The target is a phage protein from Lactobacillaceae.

Target sequence: MKYTSFEKETLIEALELLFDKRGLNYLHQDDNGTYYPQNPDAPDEETPWDEPYDAKTANTISSLIEKLSE

Starting minibinder sequence: SRVPTWKELQLFFNDVKKALRKEDAEAMKRALRDYLPSVKNPEARRAIREMIERVPDVIRLSKAERKEVLGRFQRVNYRGWREDLAAALRAAEQ

Co-folded model of the target and the binder:
Amino acid sequence: MKYTSFEKETLIEALELLFDKRGLNYLHQDDNGTYYPQNPDAPDEETPWDEPYDAKTANTISSLIEKLSE
Amino acid sequence: SRVPTWKELQLFFNDVKKALRKEDAEAMKRALRDYLPSVKNPEARRAIREMIERVPDVIRLSKAERKEVLGRFQRVNYRGWREDLAAALRAAEQ
């Protein structure tokens, strides 16, 4: 199924809003830009975050936006 | 002068976050300056230029304040990227 340009723009906006609503902008990324679980609010990097679904959500959103923006 | 890919935008944010986490002002400014030429959207360009000037102040913020500043910065850049992409796609259809 192929989306129109407007459908793609609308979906990308919705995914960006979800990213923001879930507070995902603080997640750290590796050198390839892949999100991984950690606590971005921790005082140091030795205090890992126990929210593994946030990284999965961030990577899923990123993959969907990339596909839509091709 | 082409529109960055989504991956390139995400790597830009990662560079800014890493520099801020290390409190490395020169790395943070460098990341911002290196990305700026790829941005056409005026609001996003202004946000990046303002951030470059604010780097010393941002480094002194609390973690909660940095989170808020980065959040607003990312929202403006996502919007700017989306508008630049839409304009490029419309131009290609002509």
């Amino acid at each position: 199924m192929k989306y129109t340009s407007f459908e793609k723009e609308t979906l990308i906006e919705a995914l960006e809003l979800l990213f923001d609503k879930r507070g995902l902008n603080y997640l750290h990324q590796d050198d390839n830009g892949t999100y991984y679980p950690q606590n971005p609010d921790a005082p140091d990097e030795e205090t890992p975050w126990d929210e593994p679904y946030d990284a999965k959500t961030a990577n899923t959103i990123s993959s969907l936006i990339e596909k839509l923006s091709e | 002068s082409r529109v960055p890919t989504w991956k390139e935008l995400q790597l830009f944010f990662n560079d800014v976050k890493k520099a801020l986490r290390k409190e490395d002002a020169e790395a943070m400014k460098r990341a911002l300056r290196d990305y700026l030429p790829s941005v056409k959207n005026p609001e996003a360009r202004r946000a990046i230029r303002e951030m470059i000037e604010r780097v010393p102040d941002v480094i002194r913020l609390s973690k909660a304040e940095r989170k808020e500043v980065l959040g607003r910065f990312q929202r403006v850049n996502y919007r700017g990227w989306r508008e630049d992409l839409a304009a490029a796609l419309r131009a290609a259809e002509q």

All structures and binding outcomes described here were computed, not measured.

The first mutant, F13L/R21Y, was predicted to be roughly neutral for binding. Binder position 13 had no steady target contact either way. Further along helix 1, Tyr21 still rested against the target's His28, but lacked the arginine's hydrogen bond to it and salt bridge to Glu45. Those polar contacts seemed dispensable here, and the starting design remained the running best.

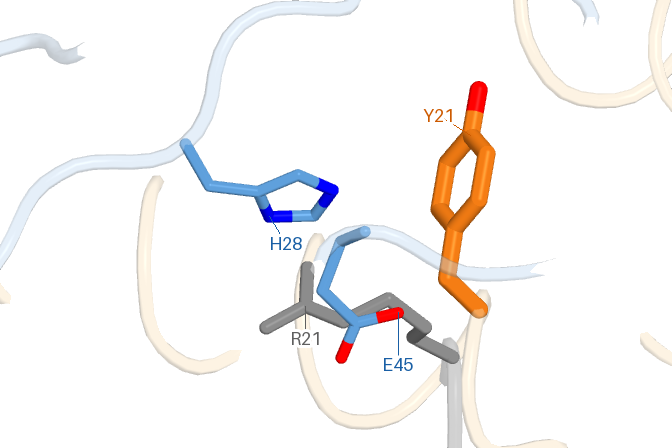
R21Y beside target His28 and Glu45, with the old side chain in gray, the new one in orange and target residues in blue. The close-ups each come from a single predicted structure, whose polar contacts are dashed; a bond that most other predictions lack is treated as absent in the text.

Adding R21K/E68D/E93F was expected to make binding weaker. The binder's Lys21 lost the target's His28 and only grazed Glu45. On helix 4, Phe93 lay against target Ser5 but could not hydrogen-bond to it as glutamate had, while position 68 stayed out of contact. The binder's Asn14 gained contact with target His28, but its Lys67 stopped packing against target Tyr26. The losses may have outweighed the gains.

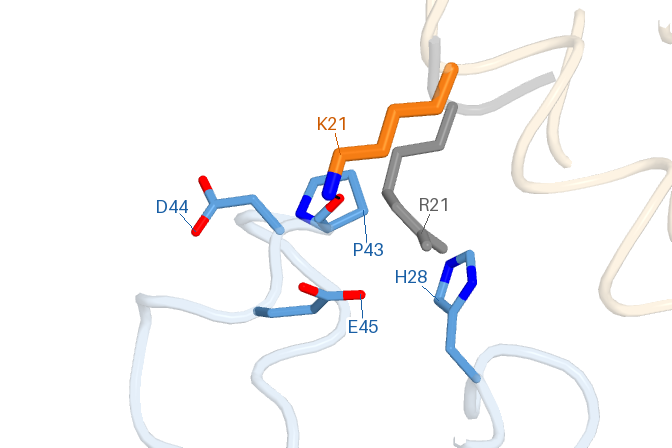
R21K with target His28, Pro43, Asp44 and Glu45.

Following L11M/F13Y/L70K, the binder was predicted to hold the target far less tightly. No reliable complex emerged. Binder Leu11 had only brushed the target's Asp31 to Gly33 loop, and Phe13 and Leu70 had no steady target contacts, so the interface did not explain the result. Trading a leucine for a charged lysine might have disturbed the binder's own packing.

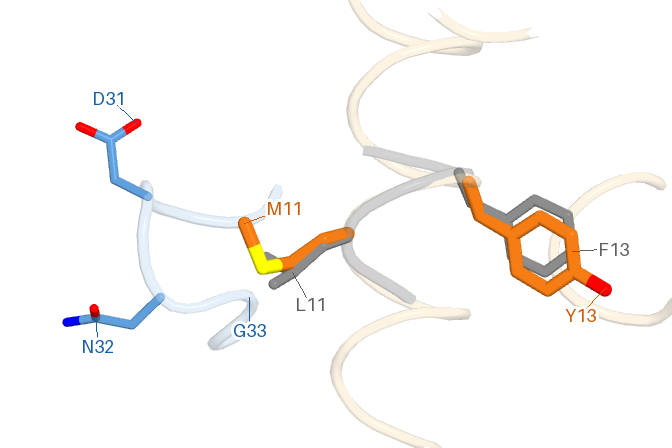
L11M and F13Y laid onto the earlier design's pose, near target Asp31, Asn32 and Gly33.

The L70A/Y78F/R82Y change hurt predicted binding severely and left the pose uncertain. The binder's Arg82 had lain across target Ile12, Glu13 and Glu16, forming a salt bridge with the last, and its Tyr78 had also leaned on Glu16. Removing a positive charge from this acidic helix face was a plausible cause, though the other mutations could have contributed.

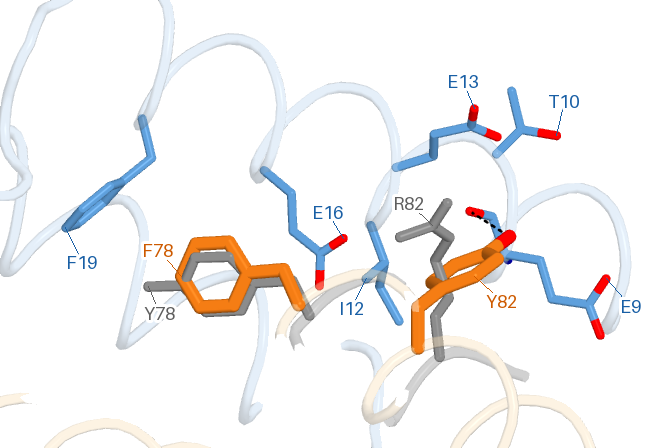
R82Y and Y78F with target Glu9, Thr10, Ile12, Glu13, Glu16 and Phe19.

R82Y/E93L probably left the binder much weaker, according to the prediction. Its placement could not be trusted. Tyrosine could not reproduce the salt bridge from binder Arg82 to target Glu16, nor leucine the hydrogen bond from binder Glu93 to target Ser5. Suspicion of R82Y grew, although it had not been tested alone.

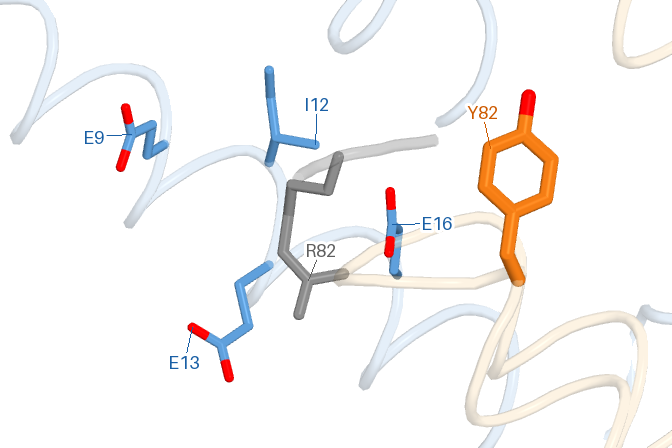
R82Y laid onto the earlier design's pose, with target Glu9, Ile12, Glu13 and Glu16.

Against the target, the K18R/R21S/R75L form performed worse than the running best in the model. The binder's Arg18 gained a hydrogen bond to the backbone of target Gln29. However, the short Ser21 reached neither His28 nor Glu45 on the target, and Leu75 gave up the arginine's packing and salt bridge with target Asp20. The new bond apparently did not make up for these losses.

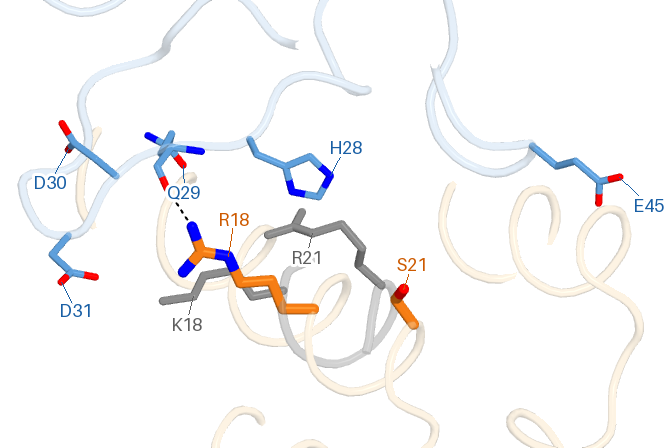
K18R and R21S with target His28, Gln29, Asp30, Asp31 and Glu45.

Q10K/K67R seemed, in the prediction, to help binding. Binder Gln10 had hydrogen-bonded to target Tyr35. Lys10 instead packed against target Gln29, Tyr35 and Ser62, and hydrogen-bonded to Ser62, to the Gly33 backbone and, through its own backbone, to Gln29. Lysine's long stem and charged tip seemed well suited to spanning the target's loop and helix.

The binder's Arg67 kept its packing against target Tyr26 without the earlier backbone hydrogen bond, and its Lys7 let go of target Asn32. The contacts pointed to Lys10 as the likelier source of the gain, without proving it. This mutant became the running best.

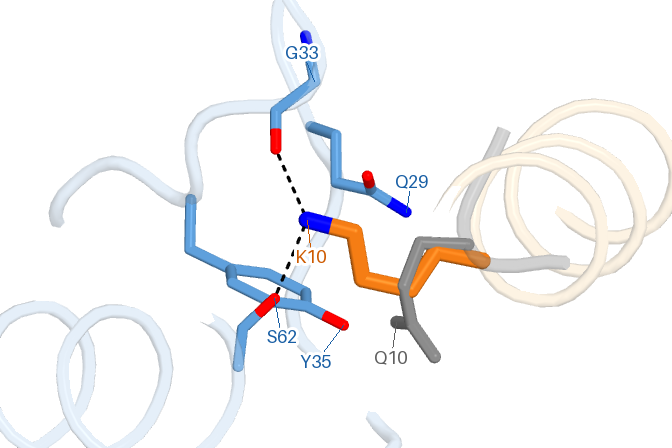
Q10K among target Gln29, Gly33, Tyr35 and Ser62.

Adding K63V/W81S was expected to make binding far weaker. The model found no dependable pose. Binder Trp81 had covered target Ile65 and Ser69, which a small serine could hardly do, and valine could not supply the hydrogen bond from binder Lys63 to the backbone of target Ala42. Either loss could have mattered.

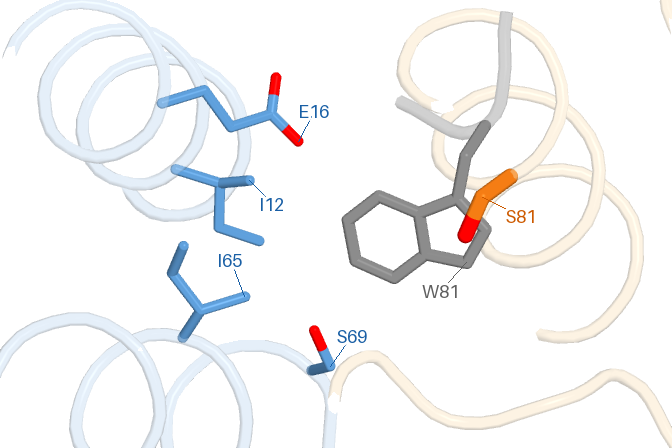
W81S with target Ile12, Glu16, Ile65 and Ser69.

Following Q74M/Y78R, the binder was predicted to grip the target more tightly. Met74 packed against target Asn25 as the glutamine had. In the running best, Tyr78 had only skimmed target Glu16 and Phe19, whereas Arg78 packed against Glu16, formed a salt bridge with Asp20 and hydrogen-bonded to Asn25. A long, positive side chain plausibly suited this acidic patch better than a ring. Both mutations were carried forward.

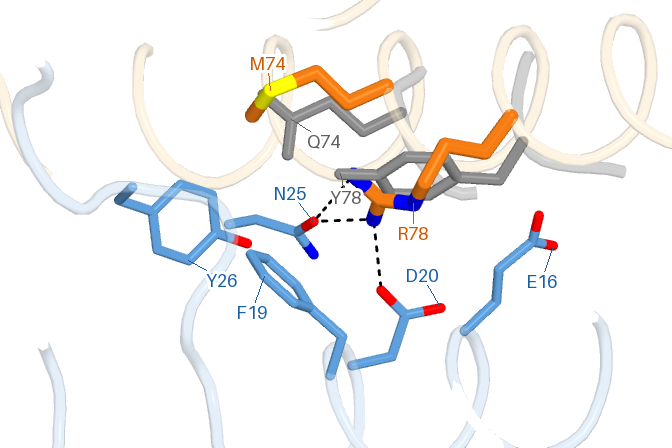
Y78R and Q74M with target Glu16, Phe19, Asp20, Asn25 and Tyr26.

The K63L/L85E change greatly harmed computed binding, and no convincing complex formed. Binder position 63 again lost the amine that had bonded to the backbone of target Ala42. Binder Leu85, which had rested on target Ser69, became a carboxylate facing an already acidic protein. Repulsion and the lost hydrogen bond were both possible explanations.

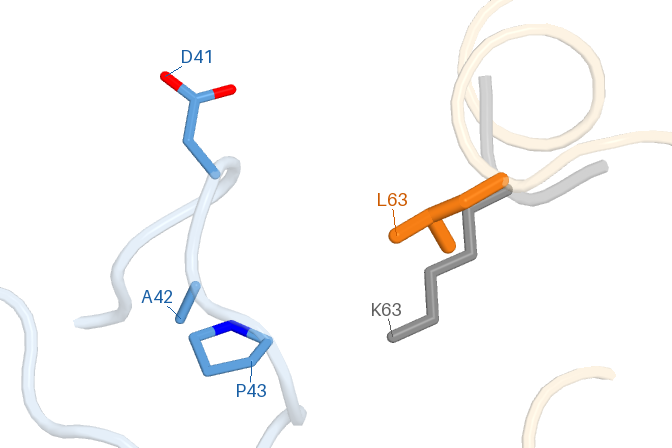
K63L near target Asp41, Ala42 and Pro43.

R21N/R67K probably left the binder holding on about as tightly, by the model's estimate. Asn21 hydrogen-bonded to target His28, where the arginine had by then only packed. Lys67 merely grazed target Pro40, giving up the arginine's contact with Tyr26 and salt bridge to Asp41. With small gains and losses elsewhere on binder helix 1, the effects may have cancelled. The running best was kept.

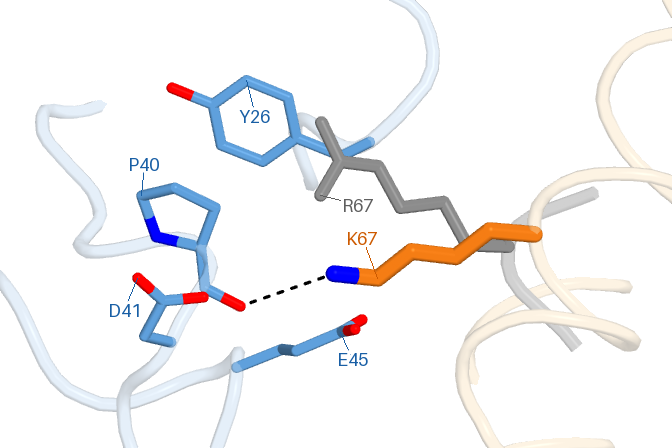
R67K with target Tyr26, Pro40, Asp41 and Glu45.

Against the target, the F13L/R21K/A87V form was predicted to outperform the running best. Lys21 left target His28 to pack against Asp44 and form a salt bridge with Glu45, while Leu13 and Val87 made no steady target contact. Near the end of helix 4, binder Leu89 gained packing against target Lys8, and binder Glu93 bonded to the backbone of target Ser5, although helix 1 shed some contacts.

R21K had earlier appeared in a mutant predicted to be weaker, so its value perhaps depended on the surrounding sequence, or its companions decided the outcome. All three mutations entered the running best.

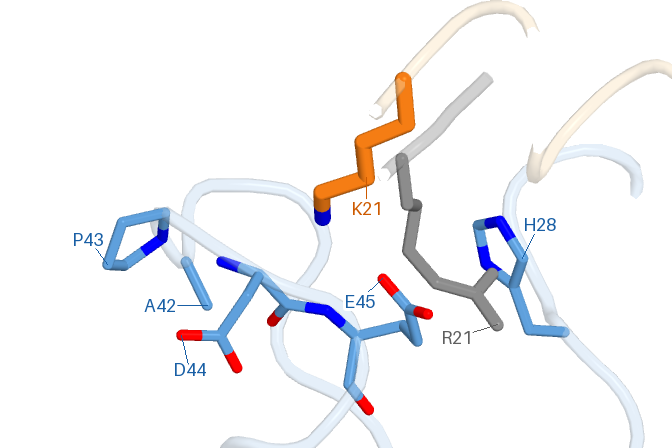
R21K with target His28, Ala42, Pro43, Asp44 and Glu45.

M74S/R75H appeared to hurt predicted binding badly. The mutant had no trustworthy pose. Binder Met74 and Arg75 had lain against target Asn25 and Asp20, respectively. Both replacements were shorter and histidine is mostly uncharged, so reach and electrostatic attraction may both have suffered.

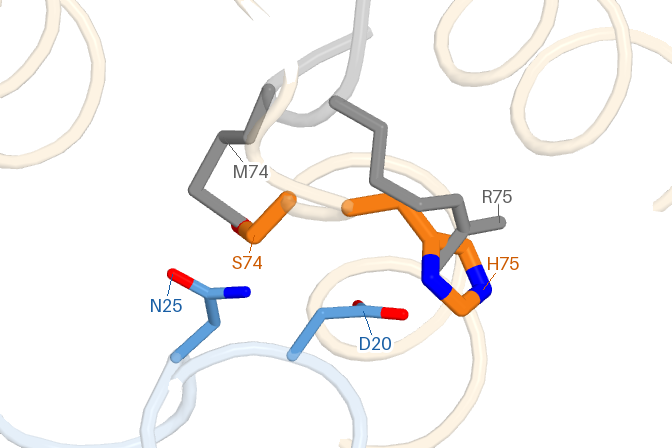
R75H and M74S beside target Asp20 and Asn25.

Adding W6Y/R75Y/W81T was expected to weaken binding sharply, and the complex could not be modelled with confidence. Binder Trp6 had hydrogen-bonded to target Ser62 and covered Ser62, Ile65 and Glu66, while binder Trp81 met the same helix at Ile65 and Ser69. Smaller side chains likely left this surface poorly covered, though removing the binder's Arg75 from target Asp20 could also have contributed.

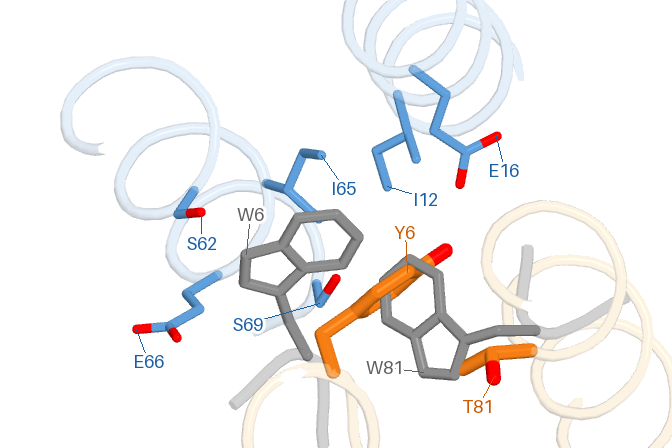
W6Y and W81T with target Ile12, Glu16, Ser62, Ile65, Glu66 and Ser69.

Following K10Q/N14R, the binder was predicted to bind far less tightly. Gln10 hydrogen-bonded to target Tyr35 but lost the lysine's links to Gln29, Gly33 and Ser62. Arg14 traded the asparagine's bond to the target's Gln29 backbone for one to the Asp30 backbone and a salt bridge with Asp31. The result fitted an important role for Lys10, and showed that a new salt bridge did not guarantee a better prediction.

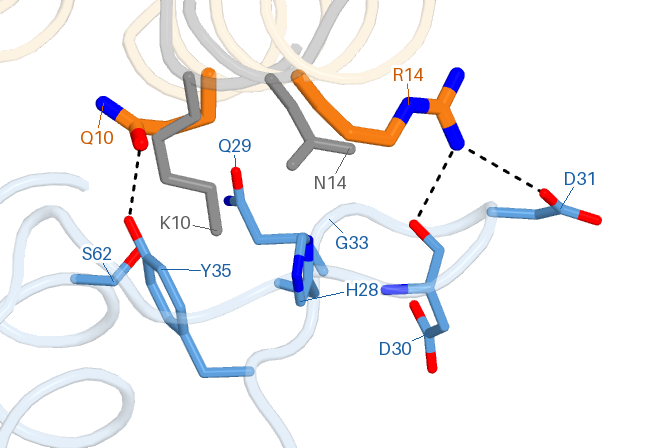
K10Q and N14R with target His28 to Asp31, Gly33, Tyr35 and Ser62.

The N14S/E93K change was very damaging to modelled binding. Ser14 still touched target Gln29 but no longer bonded to its backbone. Lys93 scarcely reached target Ser5, where glutamate had packed and hydrogen-bonded to both side chain and backbone. Binder Lys18 gained a salt bridge with target Asp31, evidently too little compensation. Positive charge was thus no general remedy, even against an acidic target.

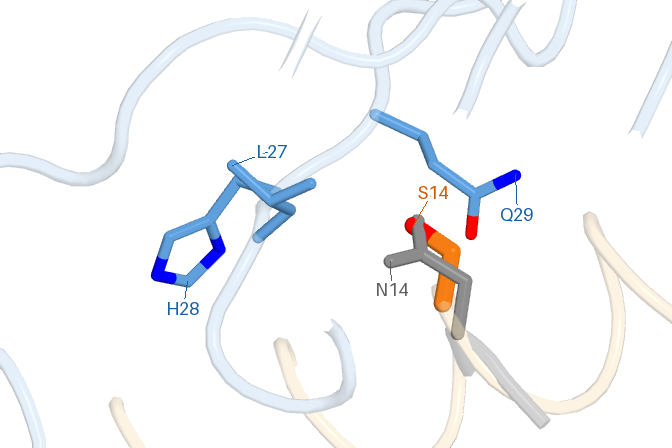
N14S beside target Leu27, His28 and Gln29.

N14Q/K17A/R82Y probably left the binder far weaker, on the computed evidence. Gln14 kept the bond to the target's Gln29 backbone and added one to Asp30. Ala17, however, lost the lysine's bonds to the backbone of target Asn25 and Leu27. Tyr82 still packed against target Ile12 and Glu13 but lost Glu16 and its salt bridge. Losing these positive side chains seemed more costly than lengthening residue 14.

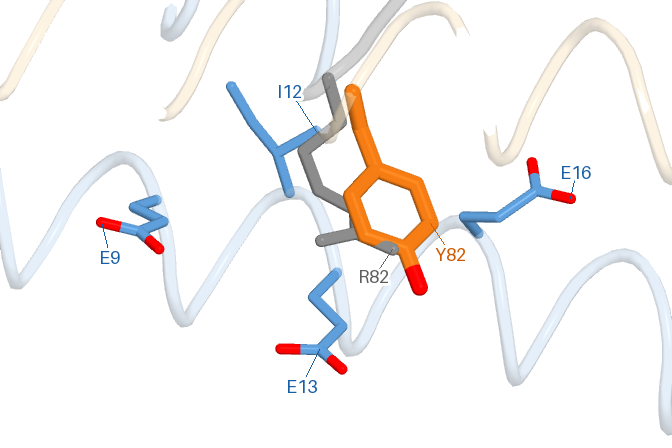
R82Y with target Glu9, Ile12, Glu13 and Glu16.

Against the target, the K10Q/N14R/R67K form was predicted to perform far worse than the running best. Gln10 bonded to target Gln29 and Tyr35 but missed Gly33 and Ser62, and Arg14 again paired with target Asp31. Lys67 lost the arginine's hydrogen bond to the backbone of target Pro40. K10Q/N14R had fared very poorly by itself, so R67K was not needed to explain the drop.

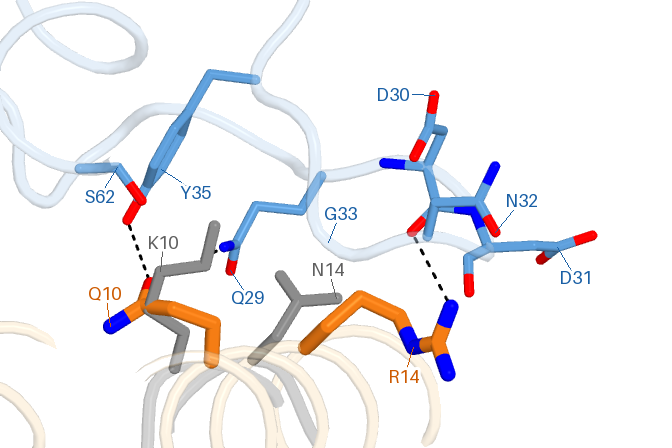
K10Q and N14R with target Gln29 to Gly33, Tyr35 and Ser62.

The best design overall carried Q10K/F13L/R21K/K67R/Q74M/Y78R/A87V. It had a confidently modelled interface and was predicted to bind far better than the starting design.

Final sequence: SRVPTWKELKLFLNDVKKALKKEDAEAMKRALRDYLPSVKNPEARRAIREMIERVPDVIRLSKAERREVLGRFMRVNRRGWREDLAVALRAAEQ

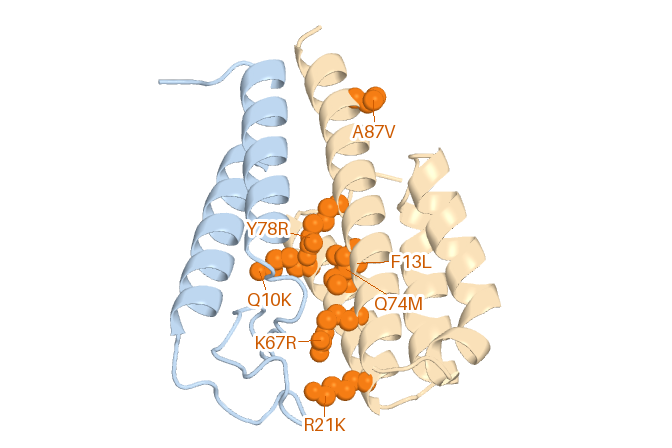
The final complex, with the target in pale blue, the binder in pale orange and side chains that differ from the start as orange spheres.

Taken together, the predictions favored long, positive side chains along the target's acidic helix: binder Arg82 at Glu16, Arg75 at Asp20, Arg90 at Glu9, and Arg78, which finally sat between Phe19 and Asn25. They also favored large nonpolar groups, binder Trp6, Trp81 and Leu85, over the target helix running from Ser62 to Ser69. The target's long loop was best met by hydrogen-bond donors able to reach its backbone, namely binder Lys10, Asn14 and Lys17. Binder Glu93 suited target Ser5, while positions 21 and 67 tolerated some variation.

The predictions disfavored shrinking the binder's tryptophans, placing tyrosine at 82, returning to glutamine at 10, and replacing Asn14, Lys63, Leu70, Arg75 or Glu93. Because every mutation came with others, these preferences were inferences, firmest where the same position recurred in several mutants.